Single swaps in a minibinder against a DUF2487 family protein

The target was a DUF2487 family protein from Bacillaceae, with the sequence: MRWVAADVEMFQKAAEYVDTVIVPLLPVSFDAEMKQHASMAEFTGLLTTQLEKQFRGRIFLFPGFVYMKDEVDSLIALNHWENTLLEKQFHHIFYVTSDSSWRQREKDLKGNVLWIPSLSLDQMQDEQKRTIVEEQVKQLLPLFIELWNEK

The starting minibinder of 65 residues, which served as the first reference, had the sequence: MEPTPEQRRVLDALKEAFAQDGRALKEAREAGASKESIRKAKKAMHASFYALSKYWREVVEKNNQ

Structure prediction before any mutation:
Amino acid sequence: MRWVAADVEMFQKAAEYVDTVIVPLLPVSFDAEMKQHASMAEFTGLLTTQLEKQFRGRIFLFPGFVYMKDEVDSLIALNHWENTLLEKQFHHIFYVTSDSSWRQREKDLKGNVLWIPSLSLDQMQDEQKRTIVEEQVKQLLPLFIELWNEK
Amino acid sequence: MEPTPEQRRVLDALKEAFAQDGRALKEAREAGASKESIRKAKKAMHASFYALSKYWREVVEKNNQ
């Protein structure tokens, strides 16, 4: 399920089977890292879209959680999202990001952090990007499944 | 863009290391290991996934030039 009106309507009708949410974590800056952060967002977007397709019927791909790289309160804001989602029906939350700073903050989250190094996609054609992302998802599946078996 | 035989050997070794870490995490959960031991096993599995993922991307970039 994606964050679009048609999918949300379907979610509201068949909610009991969708127990997992993916939340992309997307840093933003207006400095020398701006291009790197945009590349992270592109890669994470393609990756999470493909993950949703792979597990269609169980996963809700949520809108990305966007934050300034120096924002002090980003963990507090994310905890609010997390608590709201867990109060609903979601038993599993996966935070997908290329920002490695979330690895150290995983202990402060109830969900699982999947940090994955970004790939520079700006010189690739769309078909090349798709193929690379599909192979990356295949490599990720065992990790995702093992974390899903957590409780 | 098929991996060379040498690249394939390295990929297979990295896949096996990742699979071993996945099994270790599963076994730790089934044995009722401490929260700290489970956290360490998760970090190890993610680290071996990262190593596999990084090398695979390097192969893709090298072979597409």

All structures and binding outcomes described here were predicted by computation, and none was measured.

For the S53L mutant, predicted binding strength shrank relative to the reference. In the binder's second helix, S53 had formed a hydrogen bond with target Q136. Leucine is bulkier and its side chain cannot make that bond, which may explain the loss, although the mutant could not be placed reliably on the target.

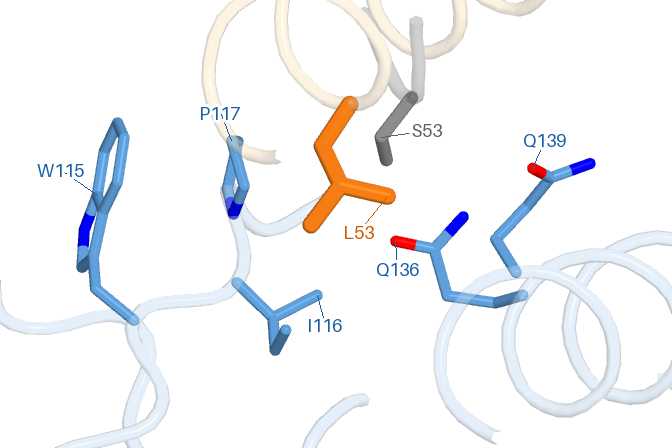
S53L, with the old side chain in gray, the new one in orange and target residues, including P117, Q136 and Q139, in blue. In every panel, a dashed line is a polar contact in that particular model; the text follows the consensus of the predictions, so the two can differ.

Mutant S53V had lower predicted affinity than the reference. Valine is smaller than leucine but also lacks a hydroxyl, and its binding geometry was likewise uncertain. Together the two swaps suggested that the site facing target Q136 suited a small polar residue, and serine was retained.

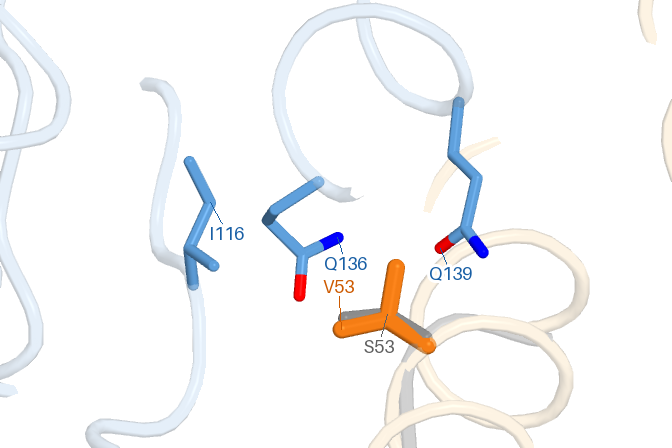
S53V laid onto the earlier design's pose, with target I116, Q136 and Q139.

After K26R, the binder was predicted to hold the target about as tightly as the reference did. K26, in the first helix, had only grazed target E146, whereas arginine lay against it and formed a salt bridge. Binder H46 meanwhile lost contact with target L143, possibly offsetting the new charge pair. The swap was not kept.

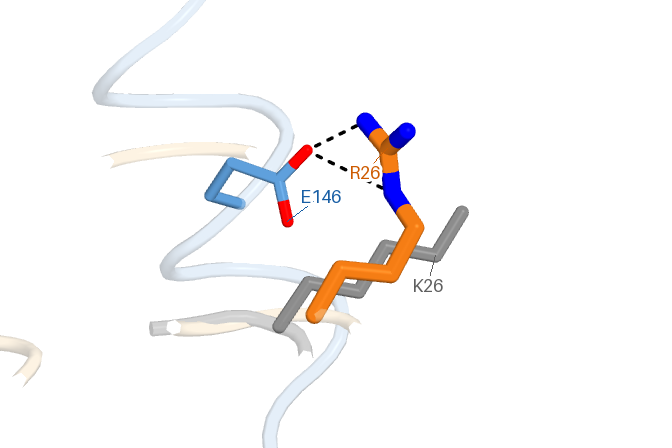
K26R beside target E146.

For the K54E mutant, predicted binding strength grew, and it became the reference. K54, in the second helix, had made no steady contact, and glutamate only brushed target W115 and P117. Elsewhere, binder K26 gained a backbone hydrogen bond with target E146 and binder S53 met target P117, while binder R57 lost its hydrogen bonds to target P117 and Q136 and binder E61 left target L119. The charge reversal may have suited the local surface, but these mixed changes did not clearly explain the gain.

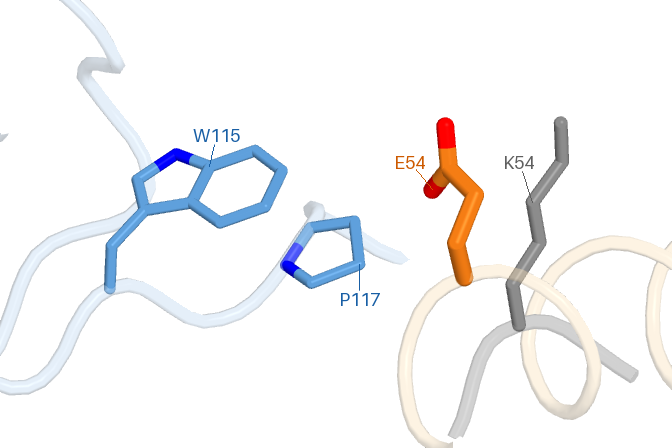
K54E with target W115 and P117.

Mutant W56L showed lower computed affinity than the K54E reference and was set aside. The tryptophan, in the second helix, had spanned target I132, E135 and Q139, whereas leucine scarcely reached target Q136 and Q139. Binder V60 also lost target I132 and the binder K26 hydrogen bond disappeared, although binder H46 gained one to the backbone of target V113. The broad indole ring probably covered a stretch of target helix that leucine could not.

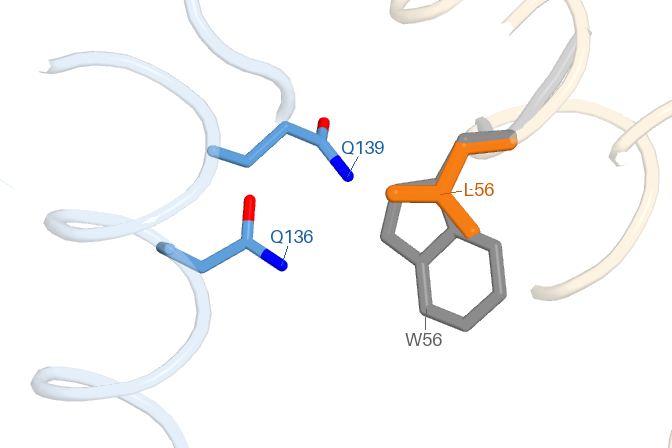
W56L with target Q136 and Q139, the old binder laid onto the new pose.

After F18I, the binder was expected to hold the target more loosely than the reference did. F18, in the first helix, had rested on target P142 and L143, but isoleucine made no lasting contact. Binder L25 and K26 also lost interactions with target E146. In this background, the shorter, branched side chain appeared to leave the first helix less well seated.

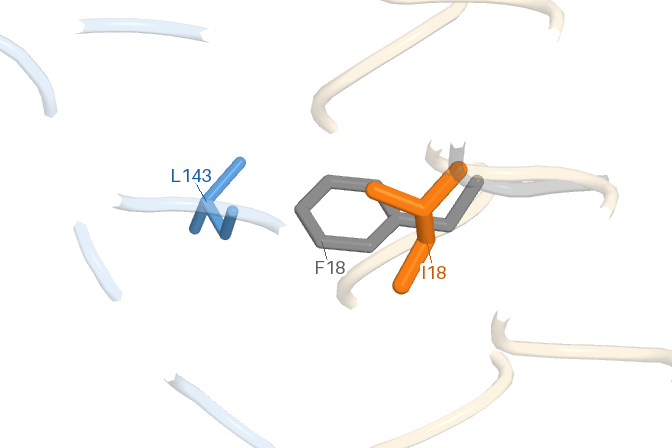
F18I with target L143, the old binder laid onto the new pose.

For the F18Y mutant, modelled binding strength increased. Tyrosine preserved the ring's contacts with target P142 and L143 and added hydrogen bonds to the target backbone at Q139 and L143. Binder H46 and W56 gained contacts with target L147 and Q136, respectively, while binder K26 and K42 lost hydrogen bonds. The hydroxyl plausibly supplied a polar anchor at no cost to packing, and F18Y joined K54E in the reference.

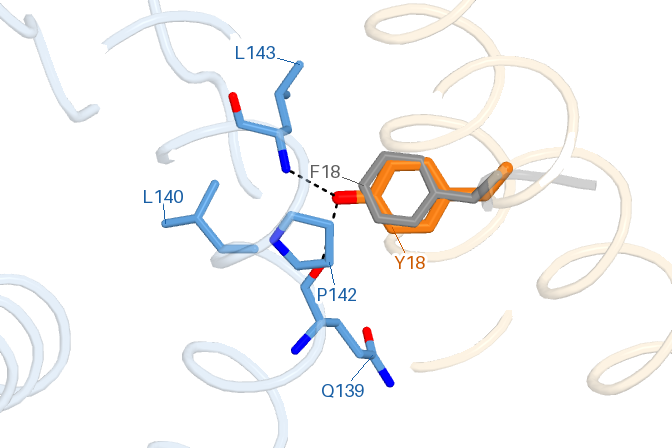
F18Y with target Q139, L140, P142 and L143.

Mutant M45E had far lower predicted affinity than the reference. M45, in the second helix, had lain against target P142, L143 and E146, and no dependable arrangement emerged for the mutant. Glutamate would bring a negative charge against nonpolar side chains and close to another acid, a likely reason for the large loss.

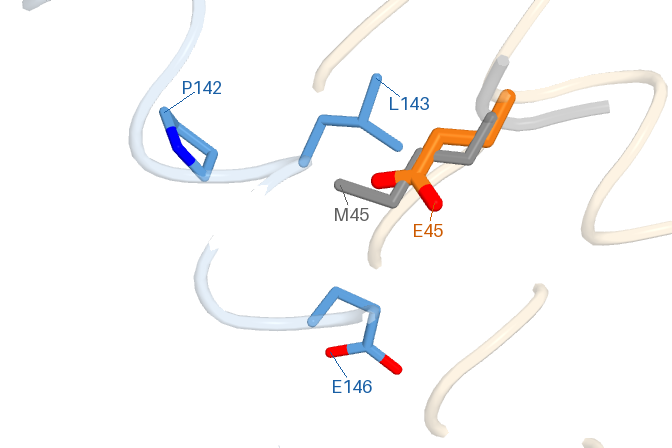
M45E with target P142, L143 and E146.

After H46V, the binder was predicted to grip the target more tightly than the reference did, and the swap was carried forward. Histidine at this second-helix position had contacted target L143 and L147. Valine kept only the L143 contact, while binder K42 regained its hydrogen bond to target N112. A nonpolar side chain may have been easier to bury against leucine than the polar imidazole ring, even though it touched less of the target.

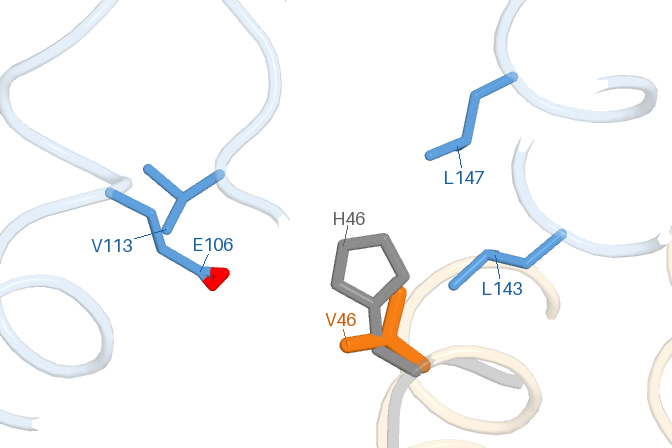
H46V with target E106, V113, L143 and L147.

For the F49T mutant, computed binding strength fell below that of the new reference. F49 had reached from the second helix into a largely hydrophobic patch formed by target I116, Q139, L140 and L143, of which threonine retained only L143. Binder V46, E54 and V60 also lost interactions. Gains elsewhere, including a salt bridge from binder K15 to target E135, apparently could not make up for leaving the patch underfilled.

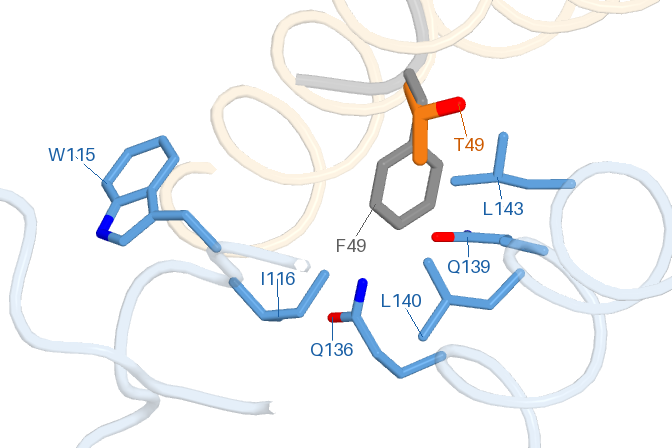
F49T among target residues including I116, Q139, L140 and L143.

Predicted affinity for mutant E54Y was far lower than for the reference. In the model of the current reference, binder E54 formed a salt bridge with target R103 and leaned on target W115. Tyrosine removed the charge and added bulk, and either change could have mattered, since the mutant's position on the target was too uncertain to interpret.

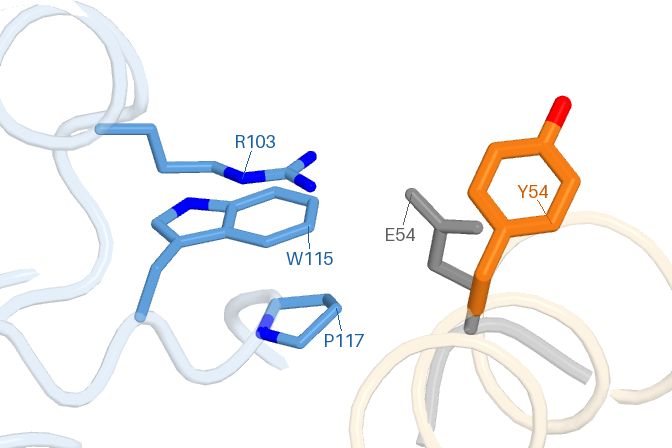
E54Y with target R103, W115 and P117.

After V46I, the modelled hold on the target was about as tight as that of the reference. Isoleucine contacted target L143 just as valine had, and nothing changed elsewhere. The site seemed to accept either branched nonpolar residue, with no benefit from the extra carbon, so valine stayed.

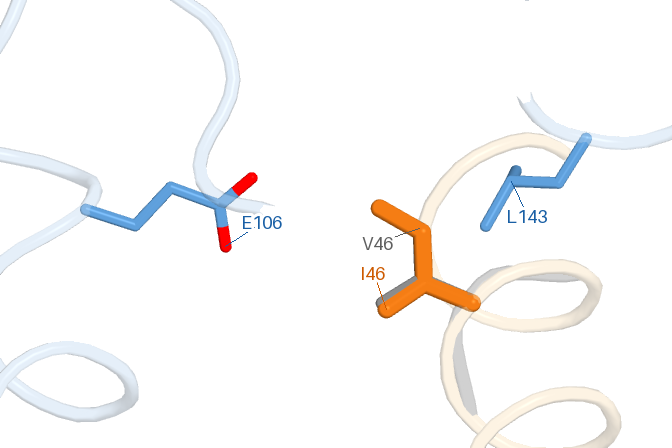
V46I with target E106 and L143.

For the R57H mutant, predicted binding strength persisted at the reference level. R57, late in the second helix, had lain along the target loop at P117, S118 and L119. Histidine still met P117 and L119 and formed a hydrogen bond to the S118 backbone. Binder W56 gained target I132, while binder S53 lost target P117. The exchanges appeared to balance, and arginine was kept.

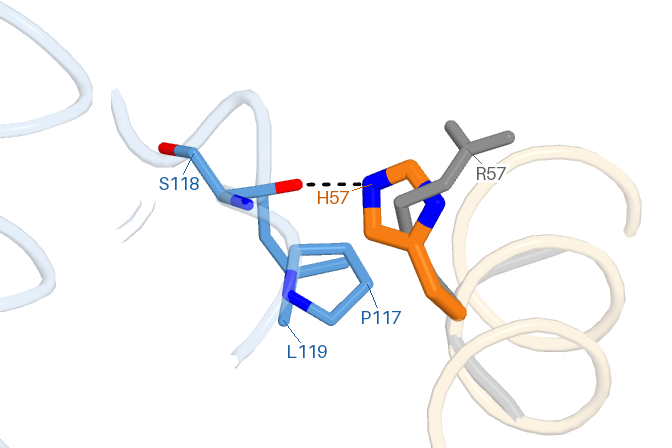
R57H with target P117, S118 and L119.

Mutant Y18V was similar to the reference in computed affinity and was not adopted. Valine gave up the tyrosine's hydrogen bonds and only skimmed target P142. Binder M1 reached target I132 and binder K15 paired with target E135, while binder E54 lost its salt bridge and binder V60 and E61 left target L119. The contacts did not readily explain why valine was tolerated when isoleucine, in an earlier background, had not been, though the new interactions may have compensated.

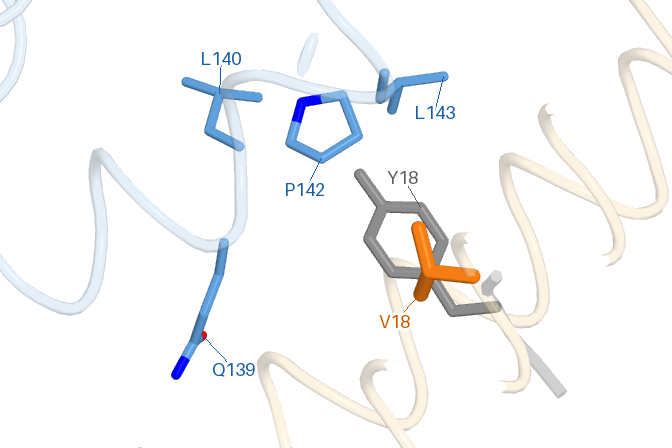
Y18V with target Q139, L140, P142 and L143.

After K26R was applied again, now alongside F18Y, H46V and K54E, the binder was expected to hold on about as tightly as the reference. Arginine once more turned a glancing contact with target E146 into packing and a salt bridge, and binder W56 gained target I132. Charge pairs near solvent often yield little because water competes for both partners, which could account for both K26R results. Lysine remained.

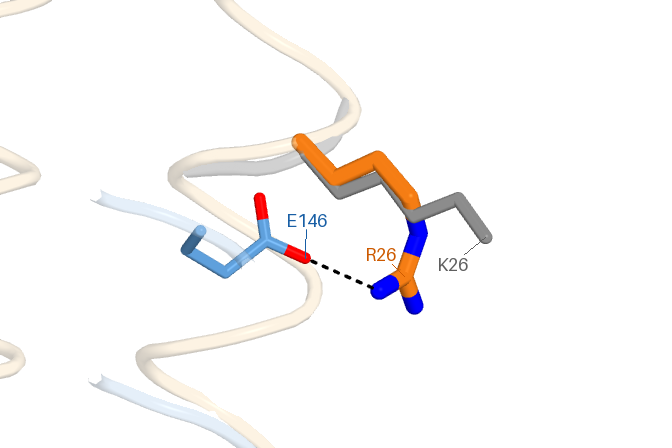
K26R in the later background, with target E146.

For the L52A mutant, predicted binding strength declined from that of the reference. L52, in the second helix, had pressed against target Q139, which alanine hardly reached. Binder W56 also left Q139 and met target L119 and I132, while binder Y18 picked up a contact with Q139. Leucine's bulk probably both covered this glutamine and helped to position the nearby tryptophan.

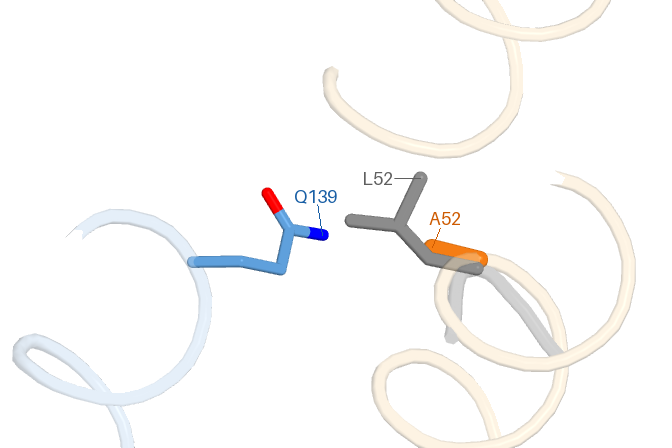
L52A beside target Q139.

Mutant G22R had much lower modelled affinity than the reference. G22, in the first helix, had been in faint contact with target E146. Arginine instead lay on target P142, which binder Y18 and M45 both ceased to pack against, and binder L25 lost target E146. Despite new contacts from binder R29, M45 and Y50, the long side chain seemed to crowd a spot where glycine had let the helices approach closely.

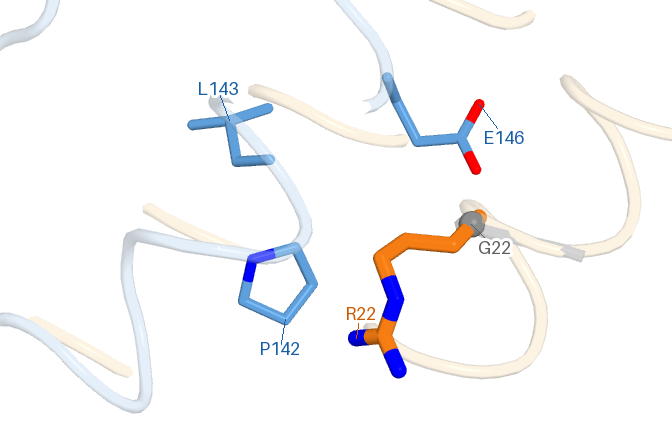
G22R with target P142, L143 and E146.

After L25F, the binder was predicted to hold the target more tightly than the reference did, and this mutant replaced it. Leucine at this first-helix position had contacted only target E146, whereas phenylalanine extended across target E146, L147 and E150. Binder K26 settled against target E146, and binder R29 traded its hydrogen bond to that residue's backbone for packing on target E150. The larger ring likely covered more nonpolar surface, including the carbon stems of the glutamates.

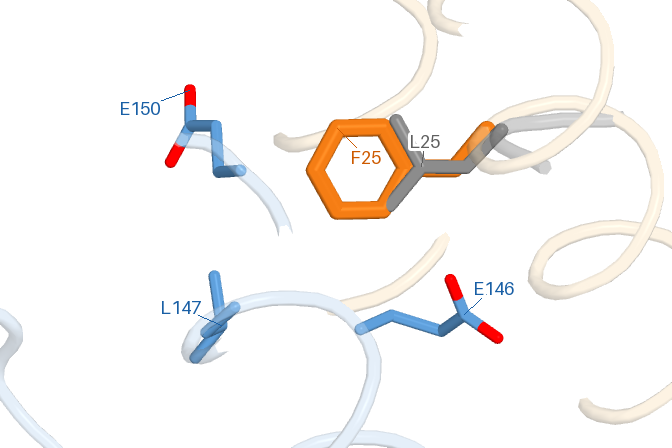
L25F with target E146, L147 and E150.

For the E54F mutant, predicted binding strength dropped far below that of the reference. Phenylalanine could not reproduce the glutamate's salt bridge to target R103, and no trustworthy model of the complex was obtained. As with tyrosine, a ring appeared to fit poorly near target W115. Loss of the acid was probably not the whole cause, because the starting design had docked with lysine here.

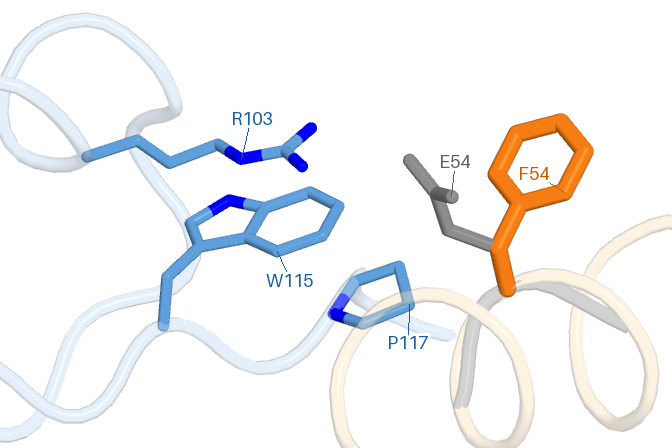
E54F laid onto the earlier design's pose, with target R103, W115 and P117.

The best design overall carried F18Y, L25F, H46V and K54E. It ranked far above the start in predicted binding, had a confidently modelled interface and had the sequence: MEPTPEQRRVLDALKEAYAQDGRAFKEAREAGASKESIRKAKKAMVASFYALSEYWREVVEKNNQ

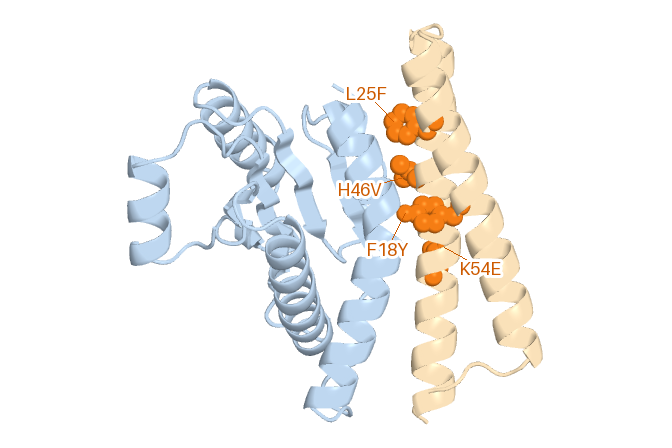
The whole final complex, with the target in pale blue, the binder in pale orange and the side chains that differ from the start as orange spheres.

Taken together, the predictions favored broad nonpolar coverage of the target's helical surface from I132 to E150. On the binder, this came from large aromatic residues at positions 25, 49 and 56, methionine at 45, leucine at 52, and valine or isoleucine at 46. Tyrosine was preferred to phenylalanine at binder position 18, although the tolerance of valine showed that a ring was not always required. Among polar contacts, the models favored serine at binder position 53, facing target Q136, and glutamate at 54, near target R103. Binder position 26 accepted lysine or arginine, and 57 accepted arginine or histidine.

The binder swaps that the predictions disfavored most were an acid at 45, an aromatic ring at 54 and a bulky arginine in place of glycine at 22. They also argued against smaller side chains at 49, 52 and 56, isoleucine at 18, and nonpolar replacements for the serine at 53.